Tuning an antibody against a Spirochaetota Smr domain

The target was an Smr domain-containing protein from a Spirochaetota bacterium, possibly one domain of a longer chain. The binder was an antibody Fv.

Target sequence: MIKGNTDNSDEYIIIELSDTIDLHCFHPKDIKGILDEFLDNALTKRYKKVEIIHGKGKSVNKSIVHNYLKQDPRIINFFDKPGNWGTTVVILKNGE

Starting design: VH: EVQLVESGGGLVQPGGSLRLSCAASGFVFIFARIHWVRQAPGKGLEWVGWINPSEGETDYADSVKGRFTISADTSKNTAYLQMNSLRAEDTAVYYCARLTMRSGYWGQGTLVTVSS VL: DIQMTQSPSSLSASVGDRVTITCRASQDVDFLLAWYQQKPGKAPKLLIYSANNLESGVPSRFSGSGSGTDFTLTISSLQPEDFATYYCQQFGSPLRTFGQGTKVEIK

Folding the sequences together gives this model.
């Protein structure tokens, strides 16, 4: 489960989307560390594809995410989700 | 700056119990898996187990299953290793660590000695 | 469990020598392997992640290679500060097992 808003509540459990992470609420300084853990978990669980929600209106987080992904040997490819530039689709180097 | 500080080590008799603490800072604790790794005197590193603090998910090495329990208090950014039914072979320096495929941050370690 | 076997268990070498340490996994771990350096009385320090990527601040004389089951750590020109024990660690299974270690002593 990874979602940036932790005060949601009663029947609305913080959604456990282990193949999707929402970074809207996090300070840019924390993004790299969060991505380290998210991608490690995704590779451990043998996911081939994950999604990172960063929002297009705040290009700082998108820029940090894309720079991180360009330099990560675990990533085959990444691209804007069709019709949703606030989300990046990531293809993982995982077990073929 | 990522920091991990272990505490709670000491001398304990066989069959006894001890709880170690791992105080963490410098990263978003609820997203980090916290690992425990031990090293017996003059020996290599042995992975003990881990916790995902956000879900309470844990896993353990076979050598400690049923005797050791890892927990976390997200309000204190602290992970715990509860060790029960201790044996002489559990004598080691115990580290907590944040280990991913791209990073490895370790505490200084705390010594646990299990001896009569 | 994935067993990690390092070779050699120890070695002695002179300053300037090329040192090679190997690590074999009992099962395919793809590129999911790290190398650590540990000096006496200190916590381990990450050198190489994902088999062949040098951690920030680690001297370029260190390099890693391999994939699958066979991995190598190389020190191209051994320095006095490289006296340490080296461990491989696999990430190919939930159990994050370490190799037994290779002690490097400088003559």
């Amino acid at each position: 489960m990874i979602k940036g808003n932790t005060d949601n509540s009663d029947e609305y459990i913080i959604i456990e989307l282990s193949d999707t992470i929402d970074l809207h609420c996090f300070h840019p300084k924390d993004i790299k560390g969060i991505l380290d853990e998210f991608l490690d978990n995704a590779l451990t669980k043998r996911y081939k594809k994950v999604e990172i929600i960063h929002g297009k209106g705040k290009s700082v987080n998108k820029s940090i995410v894309h720079n991180y992904l360009k330099q990560d040997p675990r990533i085959i490819n990444f691209f804007d989700k069709p019709g949703n530039w606030g989300t990046t689709v990531v293809i993982l180097k995982n077990g073929e | 700056e990522v920091q991990l500080v272990e505490s709670g080590g000491g001398l304990v008799q066989p069959g006894g119990s001890l709880r170690l603490s791992c105080a963490a800072s410098g990263f978003v604790f609820i997203f980090a898996r916290i690992h425990w790794v031990r090293q017996a005197p003059g020996k290599g590193l042995e992975w003990v187990g881990w916790i995902n603090p956000s879900e309470g998910e844990t896993d353990y090495a076979d050598s400690v299953k049923g005797r050791f329990t890892i927990s976390a208090d997200t309000s204190k950014n602290t992970a715990y290793l509860q060790m029960n039914s201790l044996r002489a072979e559990d004598t080691a320096v115990y580290y907590c660590a944040r280990l991913t495929m791209r990073s490895g941050y370790w505490g200084q370690g705390t010594l646990v000695t299990v001896s009569s | 469990d994935i067993q990690m076997t390092q070779s050699p268990s120890s070695l002695s070498a002179s300053v300037g020598d090329r040192v090679t340490i190997t690590c074999r996994a009992s099962q395919d771990v793809d590129f999911l392997l790290a190398w650590y350096q540990q000096k006496p009385g200190k916590a381990p320090k990450l050198l190489i992640y994902s088999a062949n990527n040098l951690e920030s601040g680690v001297p370029s004389r260190f390099s890693g290679s391999g994939s699958g089951t066979d991995f190598t750590l190389t020190i191209s020109s051994l320095q006095p500060e490289d006296f340490a024990t080296y461990y491989c660690q696999q990430f190919g299974s939930p159990l994050r097992t370490f190799g037994q270690g290779t002690k490097v002593e400088i003559k």

All structures and outcomes here were computed rather than measured, so read every effect on binding as a prediction. Numbering is sequential along each chain.

The starting design sat across an acidic target helix. Heavy-chain R98 and light-chain R96 formed salt bridges with target E37 and D40, respectively, while heavy-chain V28 and F31 covered target I34. Heavy-chain R102 paired with target D72, and light-chain F31 lay against target R74 and K93. Each mutant was built on the best design so far, called the reference, and compared with it.

1. Light-chain G92->R + P94->L was predicted to stabilize the complex and became the reference. Neither original residue had a steady contact. The arginine hydrogen-bonded to target N94 and the L43 backbone, and lay against target R46 despite their shared charge. The leucine rested on target T44. Longer side chains probably helped by widening the interface.

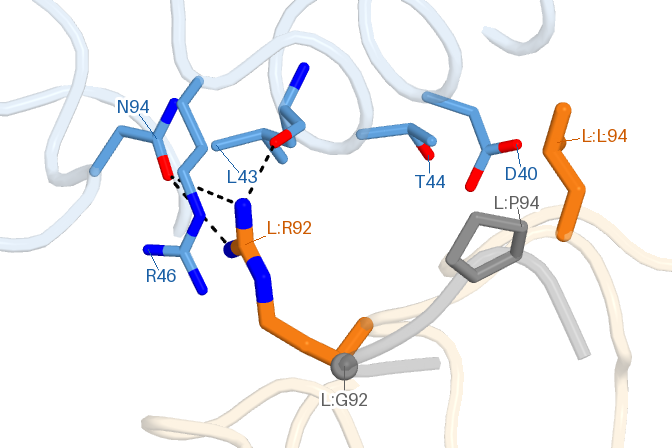
Light-chain G92->R + P94->L near target L43, T44, R46 and N94, with old side chains gray, new ones orange and target residues blue. These views use one predicted model apiece and draw its polar contacts as dashes; the discussion ignores those that don't recur across predictions.

2. Heavy-chain F31->L + light-chain S50->K came out behind in the prediction. Leucine still covered target F26 and I34, while lysine traded serine's contact with target P73 for a hydrogen bond to the Q71 backbone. Heavy-chain R102 also lost its salt bridge, so the lysine may have disturbed its neighbors.

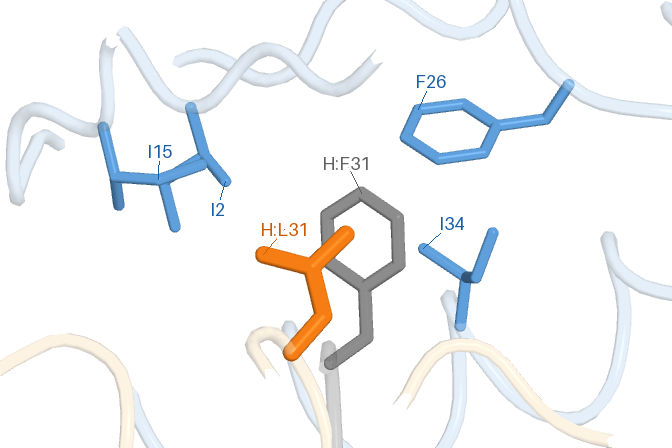
Heavy-chain F31->L beside target I2, F26 and I34.

3. Heavy-chain R98->G + S103->T was expected to reduce affinity sharply. Glycine removed the salt bridge to target E37, whereas the replaced serine had only grazed target D36. The antibody could no longer be placed reliably, and the missing charge seems the likelier cause.

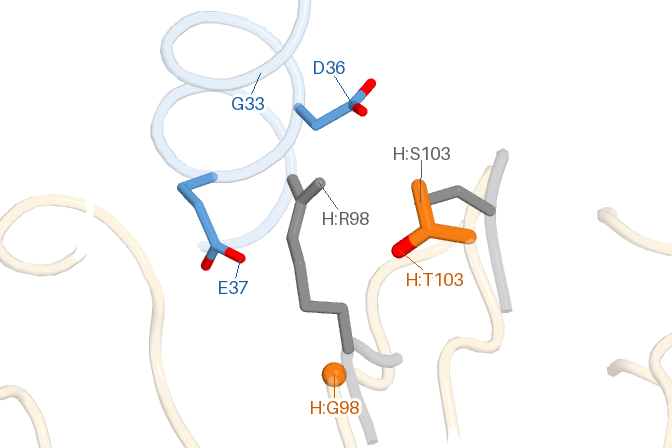
Heavy-chain R98->G + S103->T near target G33, D36 and E37.

4. For heavy-chain R33->N + E55->D, the predicted effect was neutral, and the reference stayed. Asparagine kept the backbone hydrogen bond to target E37 and added a bond to N41. The shorter aspartate lost glutamate's bonds to the backbone of target E16 and L17. Gain and loss may have canceled.

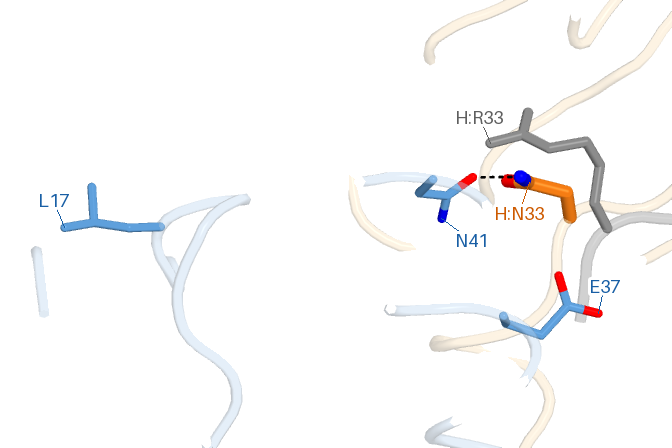
Heavy-chain R33->N with target L17, E37 and N41.

5. Heavy-chain R33->S + R98->Y was predicted to destabilize the complex severely. Both arginines had engaged target E37, and no dependable binding arrangement emerged without them. Tyrosine is large but uncharged, so it could not replace the salt bridge.

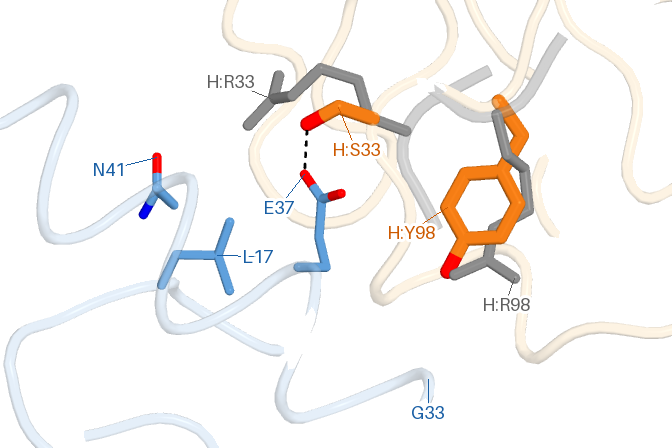
Heavy-chain R33->S + R98->Y around target E37 and N41.

6. Light-chain L94->I + R96->P was predicted to be harmless but no better, and was not kept. Isoleucine preserved the contact with target T44, while proline gave up the salt bridge to D40. That bridge may be dispensable, or heavy-chain M101 may have compensated by settling against target D40 and L43.

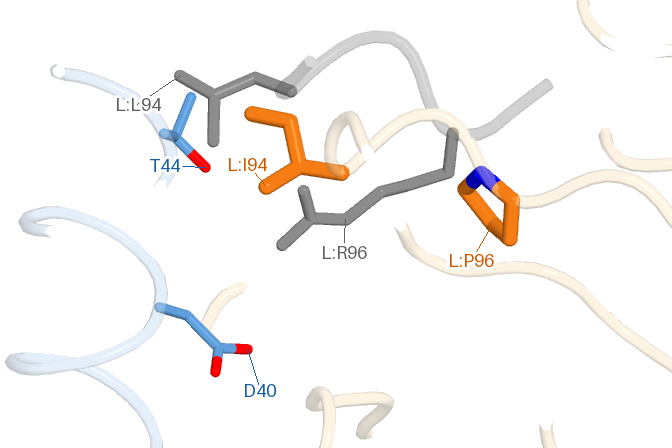
Light-chain L94->I + R96->P beside target D40 and T44.

7. Heavy-chain F31->V + M101->S came out level in the prediction, leaving the reference unchanged. Valine kept target I34 and touched I15 instead of F26. Where methionine had leaned on target R74, serine hydrogen-bonded to R74 and D40, apparently a fair exchange of packing for polar contacts.

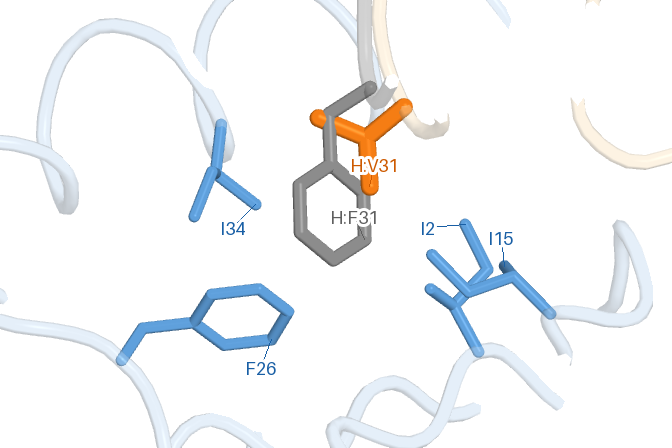
Heavy-chain F31->V among target I15, F26 and I34.

8. Heavy-chain F31->T + R102->P was expected to leave affinity about the same and was set aside. Threonine still reached target F26 and I34. Proline touched target D36 in place of Y68, D72 and R74. This cost a salt bridge but removed a positive charge near R74, perhaps offsetting the loss.

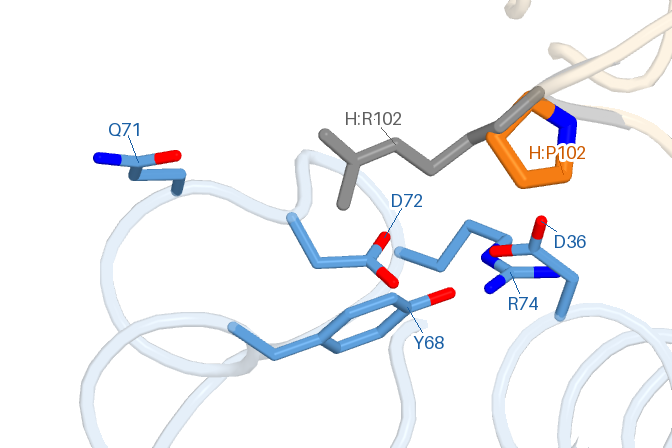
Heavy-chain R102->P with target D36, Y68, D72 and R74.

9. The predicted effect of heavy-chain R33->E + E55->D was strongly negative. The old residues had bonded to target E37, E16 and L17, but the mutant's placement was too uncertain to read contacts. Since mutant 4 tolerated the same aspartate, suspicion falls on the new glutamate, which target E37 and D40 would probably repel.

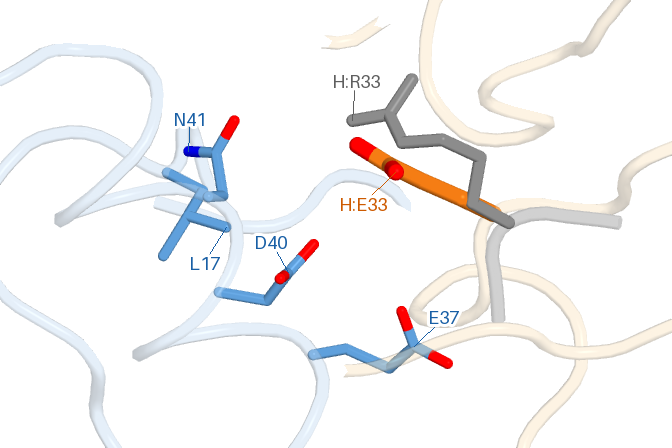
Heavy-chain R33->E near target E37, D40 and N41.

10. Heavy-chain F31->L + light-chain F31->L made no clear predicted difference and was not adopted. The heavy-chain leucine maintained the hydrophobic contact with target F26 and I34. The light-chain leucine lost the ring's contacts with target P73, R74 and K93, suggesting that these were not essential.

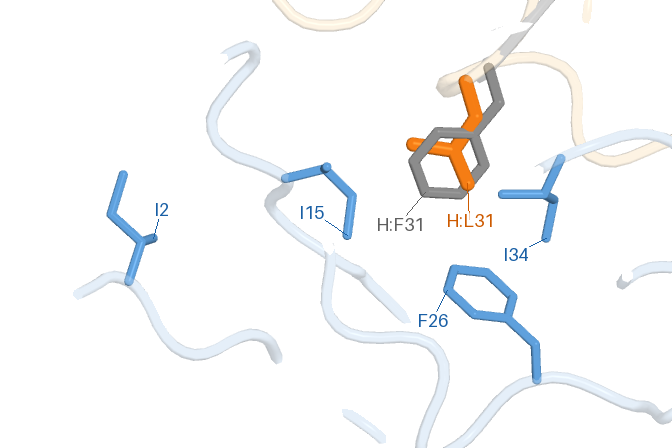
Heavy-chain F31->L next to target F26 and I34.

11. Heavy-chain R33->H + N52->L roughly tied in the prediction, so the reference held. Histidine kept the backbone bond to target E37 and hydrogen-bonded to it further, while leucine, like asparagine, only brushed target L17. Packing lost elsewhere, including at target D40 and T44, may have absorbed any gain.

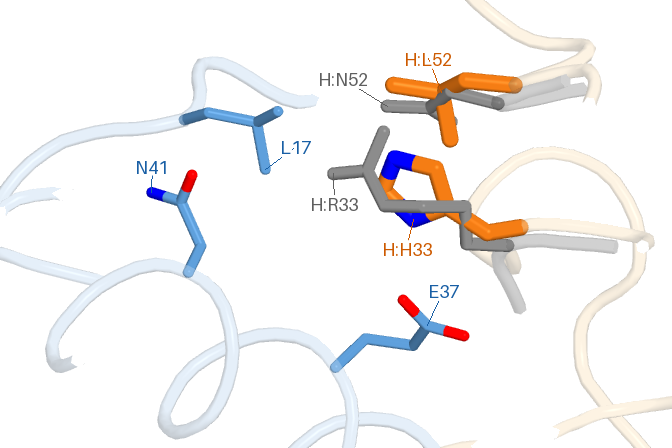
Heavy-chain R33->H + N52->L by target L17, E37 and N41.

12. Heavy-chain R33->Q + light-chain L94->V was predicted to be harmful. Glutamine retained the backbone bond to target E37, and the smaller valine still met target T44. The contacts do not explain the decline.

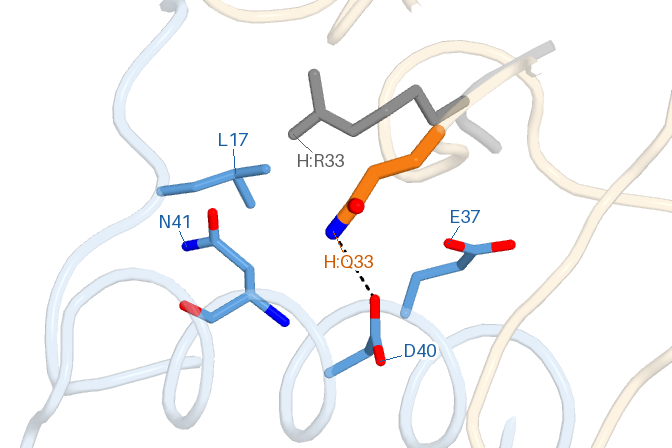
Heavy-chain R33->Q beside target E37, D40 and N41.

13. Heavy-chain R33->N + light-chain D30->S was expected to enhance affinity, and both swaps were carried forward. Asparagine again added a hydrogen bond to target N41, and heavy-chain T100 gained one to target D36. The aspartate had only skimmed target G95, and serine found no steady partner. Unlike mutant 4, this design retained heavy-chain E55, which may have let the asparagine pay off, though removing the light-chain charge could also have mattered.

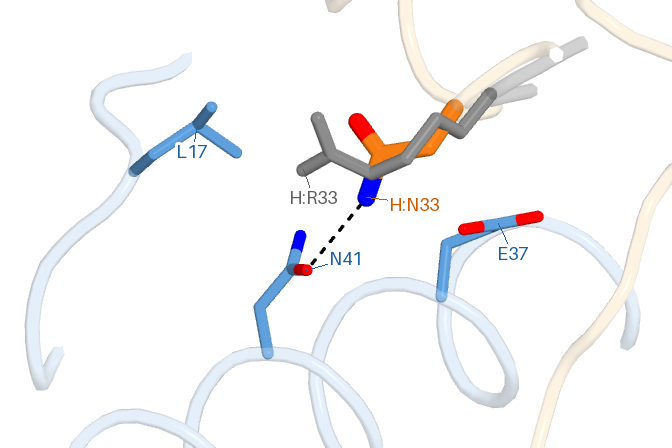
Heavy-chain R33->N near target L17, E37 and N41.

14. Heavy-chain R98->V + light-chain S93->I fell far behind the new reference in the prediction, with no trustworthy binding position. The serine had been marginal at target T44, whereas the arginine had paired with target E37. Another collapse on replacing heavy-chain R98 pointed to that residue as an anchor.

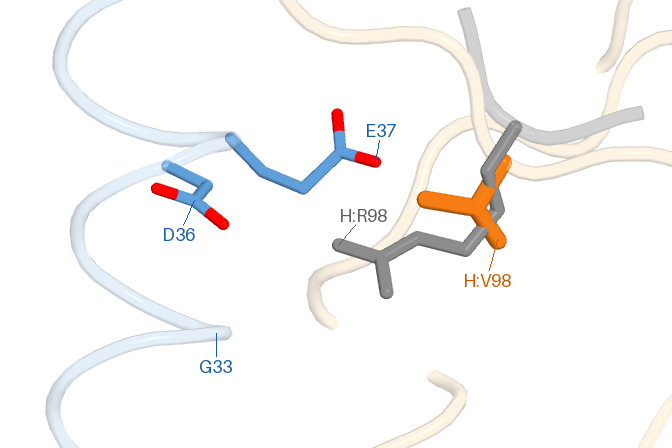
Heavy-chain R98->V with target G33, D36 and E37.

15. Heavy-chain A32->V + light-chain S93->V was predicted to destabilize the complex. The heavy-chain valine made less contact with target E37 than alanine had, and heavy-chain R98 lost its salt bridge. The light-chain position still only grazed target T44. Extra bulk beside E37 plausibly upset the charge pair.

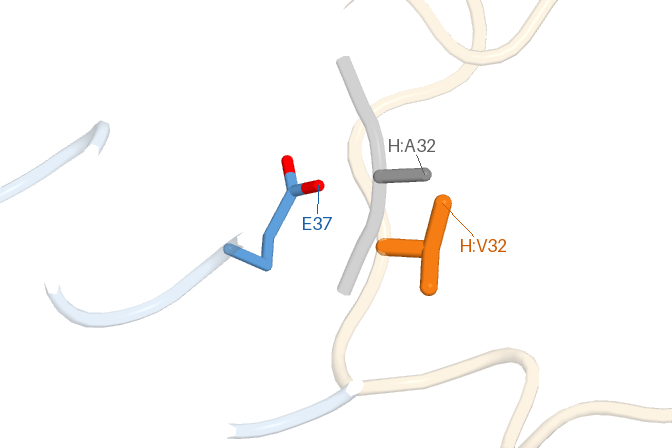
Heavy-chain A32->V beside target E37.

16. With heavy-chain E55->L + light-chain L32->D, the predicted effect was negative. Faint contacts with target L17 and L43 disappeared, and light-chain R92 lost its bond to the target L43 backbone. Neutral mutants had lost that bond too, so placing a charge near hydrophobic L43 may be the better explanation.

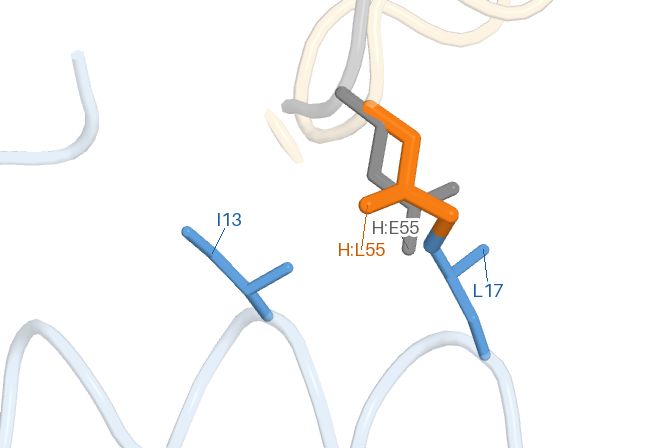
Heavy-chain E55->L near target I13 and L17.

17. Light-chain N53->H + F91->A was predicted to be helpful and became the reference. Histidine settled against target P73, which asparagine had scarcely reached, while alanine shed phenylalanine's glancing contacts with target D40 and T44. Aromatic rings often sit well against proline, but either swap could account for the gain.

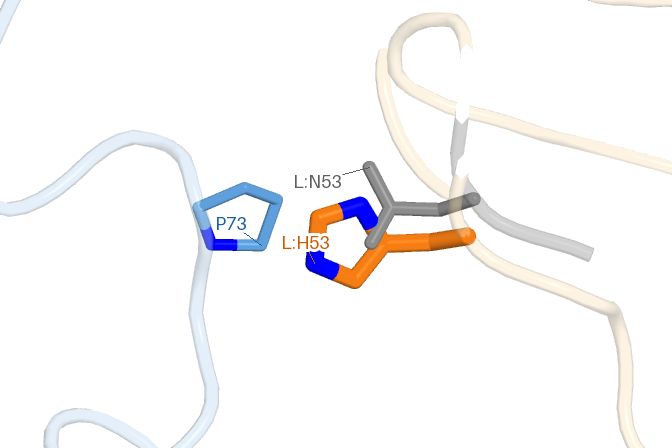
Light-chain N53->H beside target P73.

Mutant 17 was the best design overall, far ahead of the start in the prediction and with a confidently modeled interface. It carried heavy-chain R33->N and light-chain D30->S + N53->H + F91->A + G92->R + P94->L.

Final design: VH: EVQLVESGGGLVQPGGSLRLSCAASGFVFIFANIHWVRQAPGKGLEWVGWINPSEGETDYADSVKGRFTISADTSKNTAYLQMNSLRAEDTAVYYCARLTMRSGYWGQGTLVTVSS VL: DIQMTQSPSSLSASVGDRVTITCRASQDVSFLLAWYQQKPGKAPKLLIYSANHLESGVPSRFSGSGSGTDFTLTISSLQPEDFATYYCQQARSLLRTFGQGTKVEIK

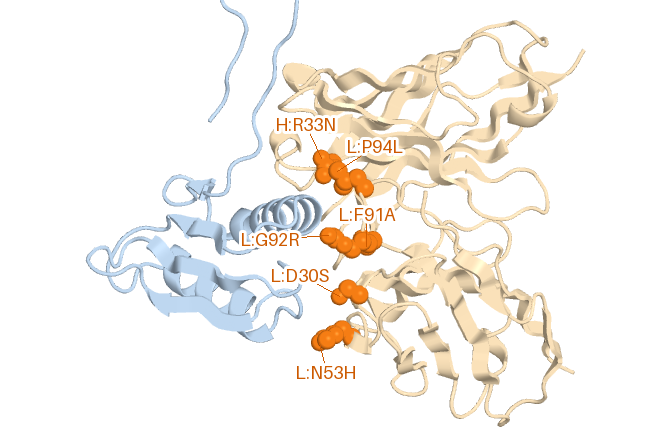
The final complex, with the target pale blue, the binder pale orange and side chains that differ from the start as orange spheres.

So what does this target want? Swaps always came in pairs, so individual roles remain inferences, but the predictions chiefly favor a grip on target E37 and its helix. In the heavy chain, that means arginine at 98 for the salt bridge, a small alanine at 32, and asparagine at 33 to reach target N41. In the light chain, they favor a wider footprint: arginine at 92 reaching the target L43 backbone, leucine at 94 against target T44, and histidine at 53 against target P73, alongside small residues at 30 and 91.

There was more freedom at heavy-chain 31, where leucine, valine and threonine each appeared in a neutral mutant, and the salt bridges from heavy-chain R102 and light-chain R96 looked replaceable. The predictions argue most strongly against removing heavy-chain R98 or putting an acid at heavy-chain 33, and more tentatively against bulk at heavy-chain 32, aspartate at light-chain 32 or lysine at light-chain 50.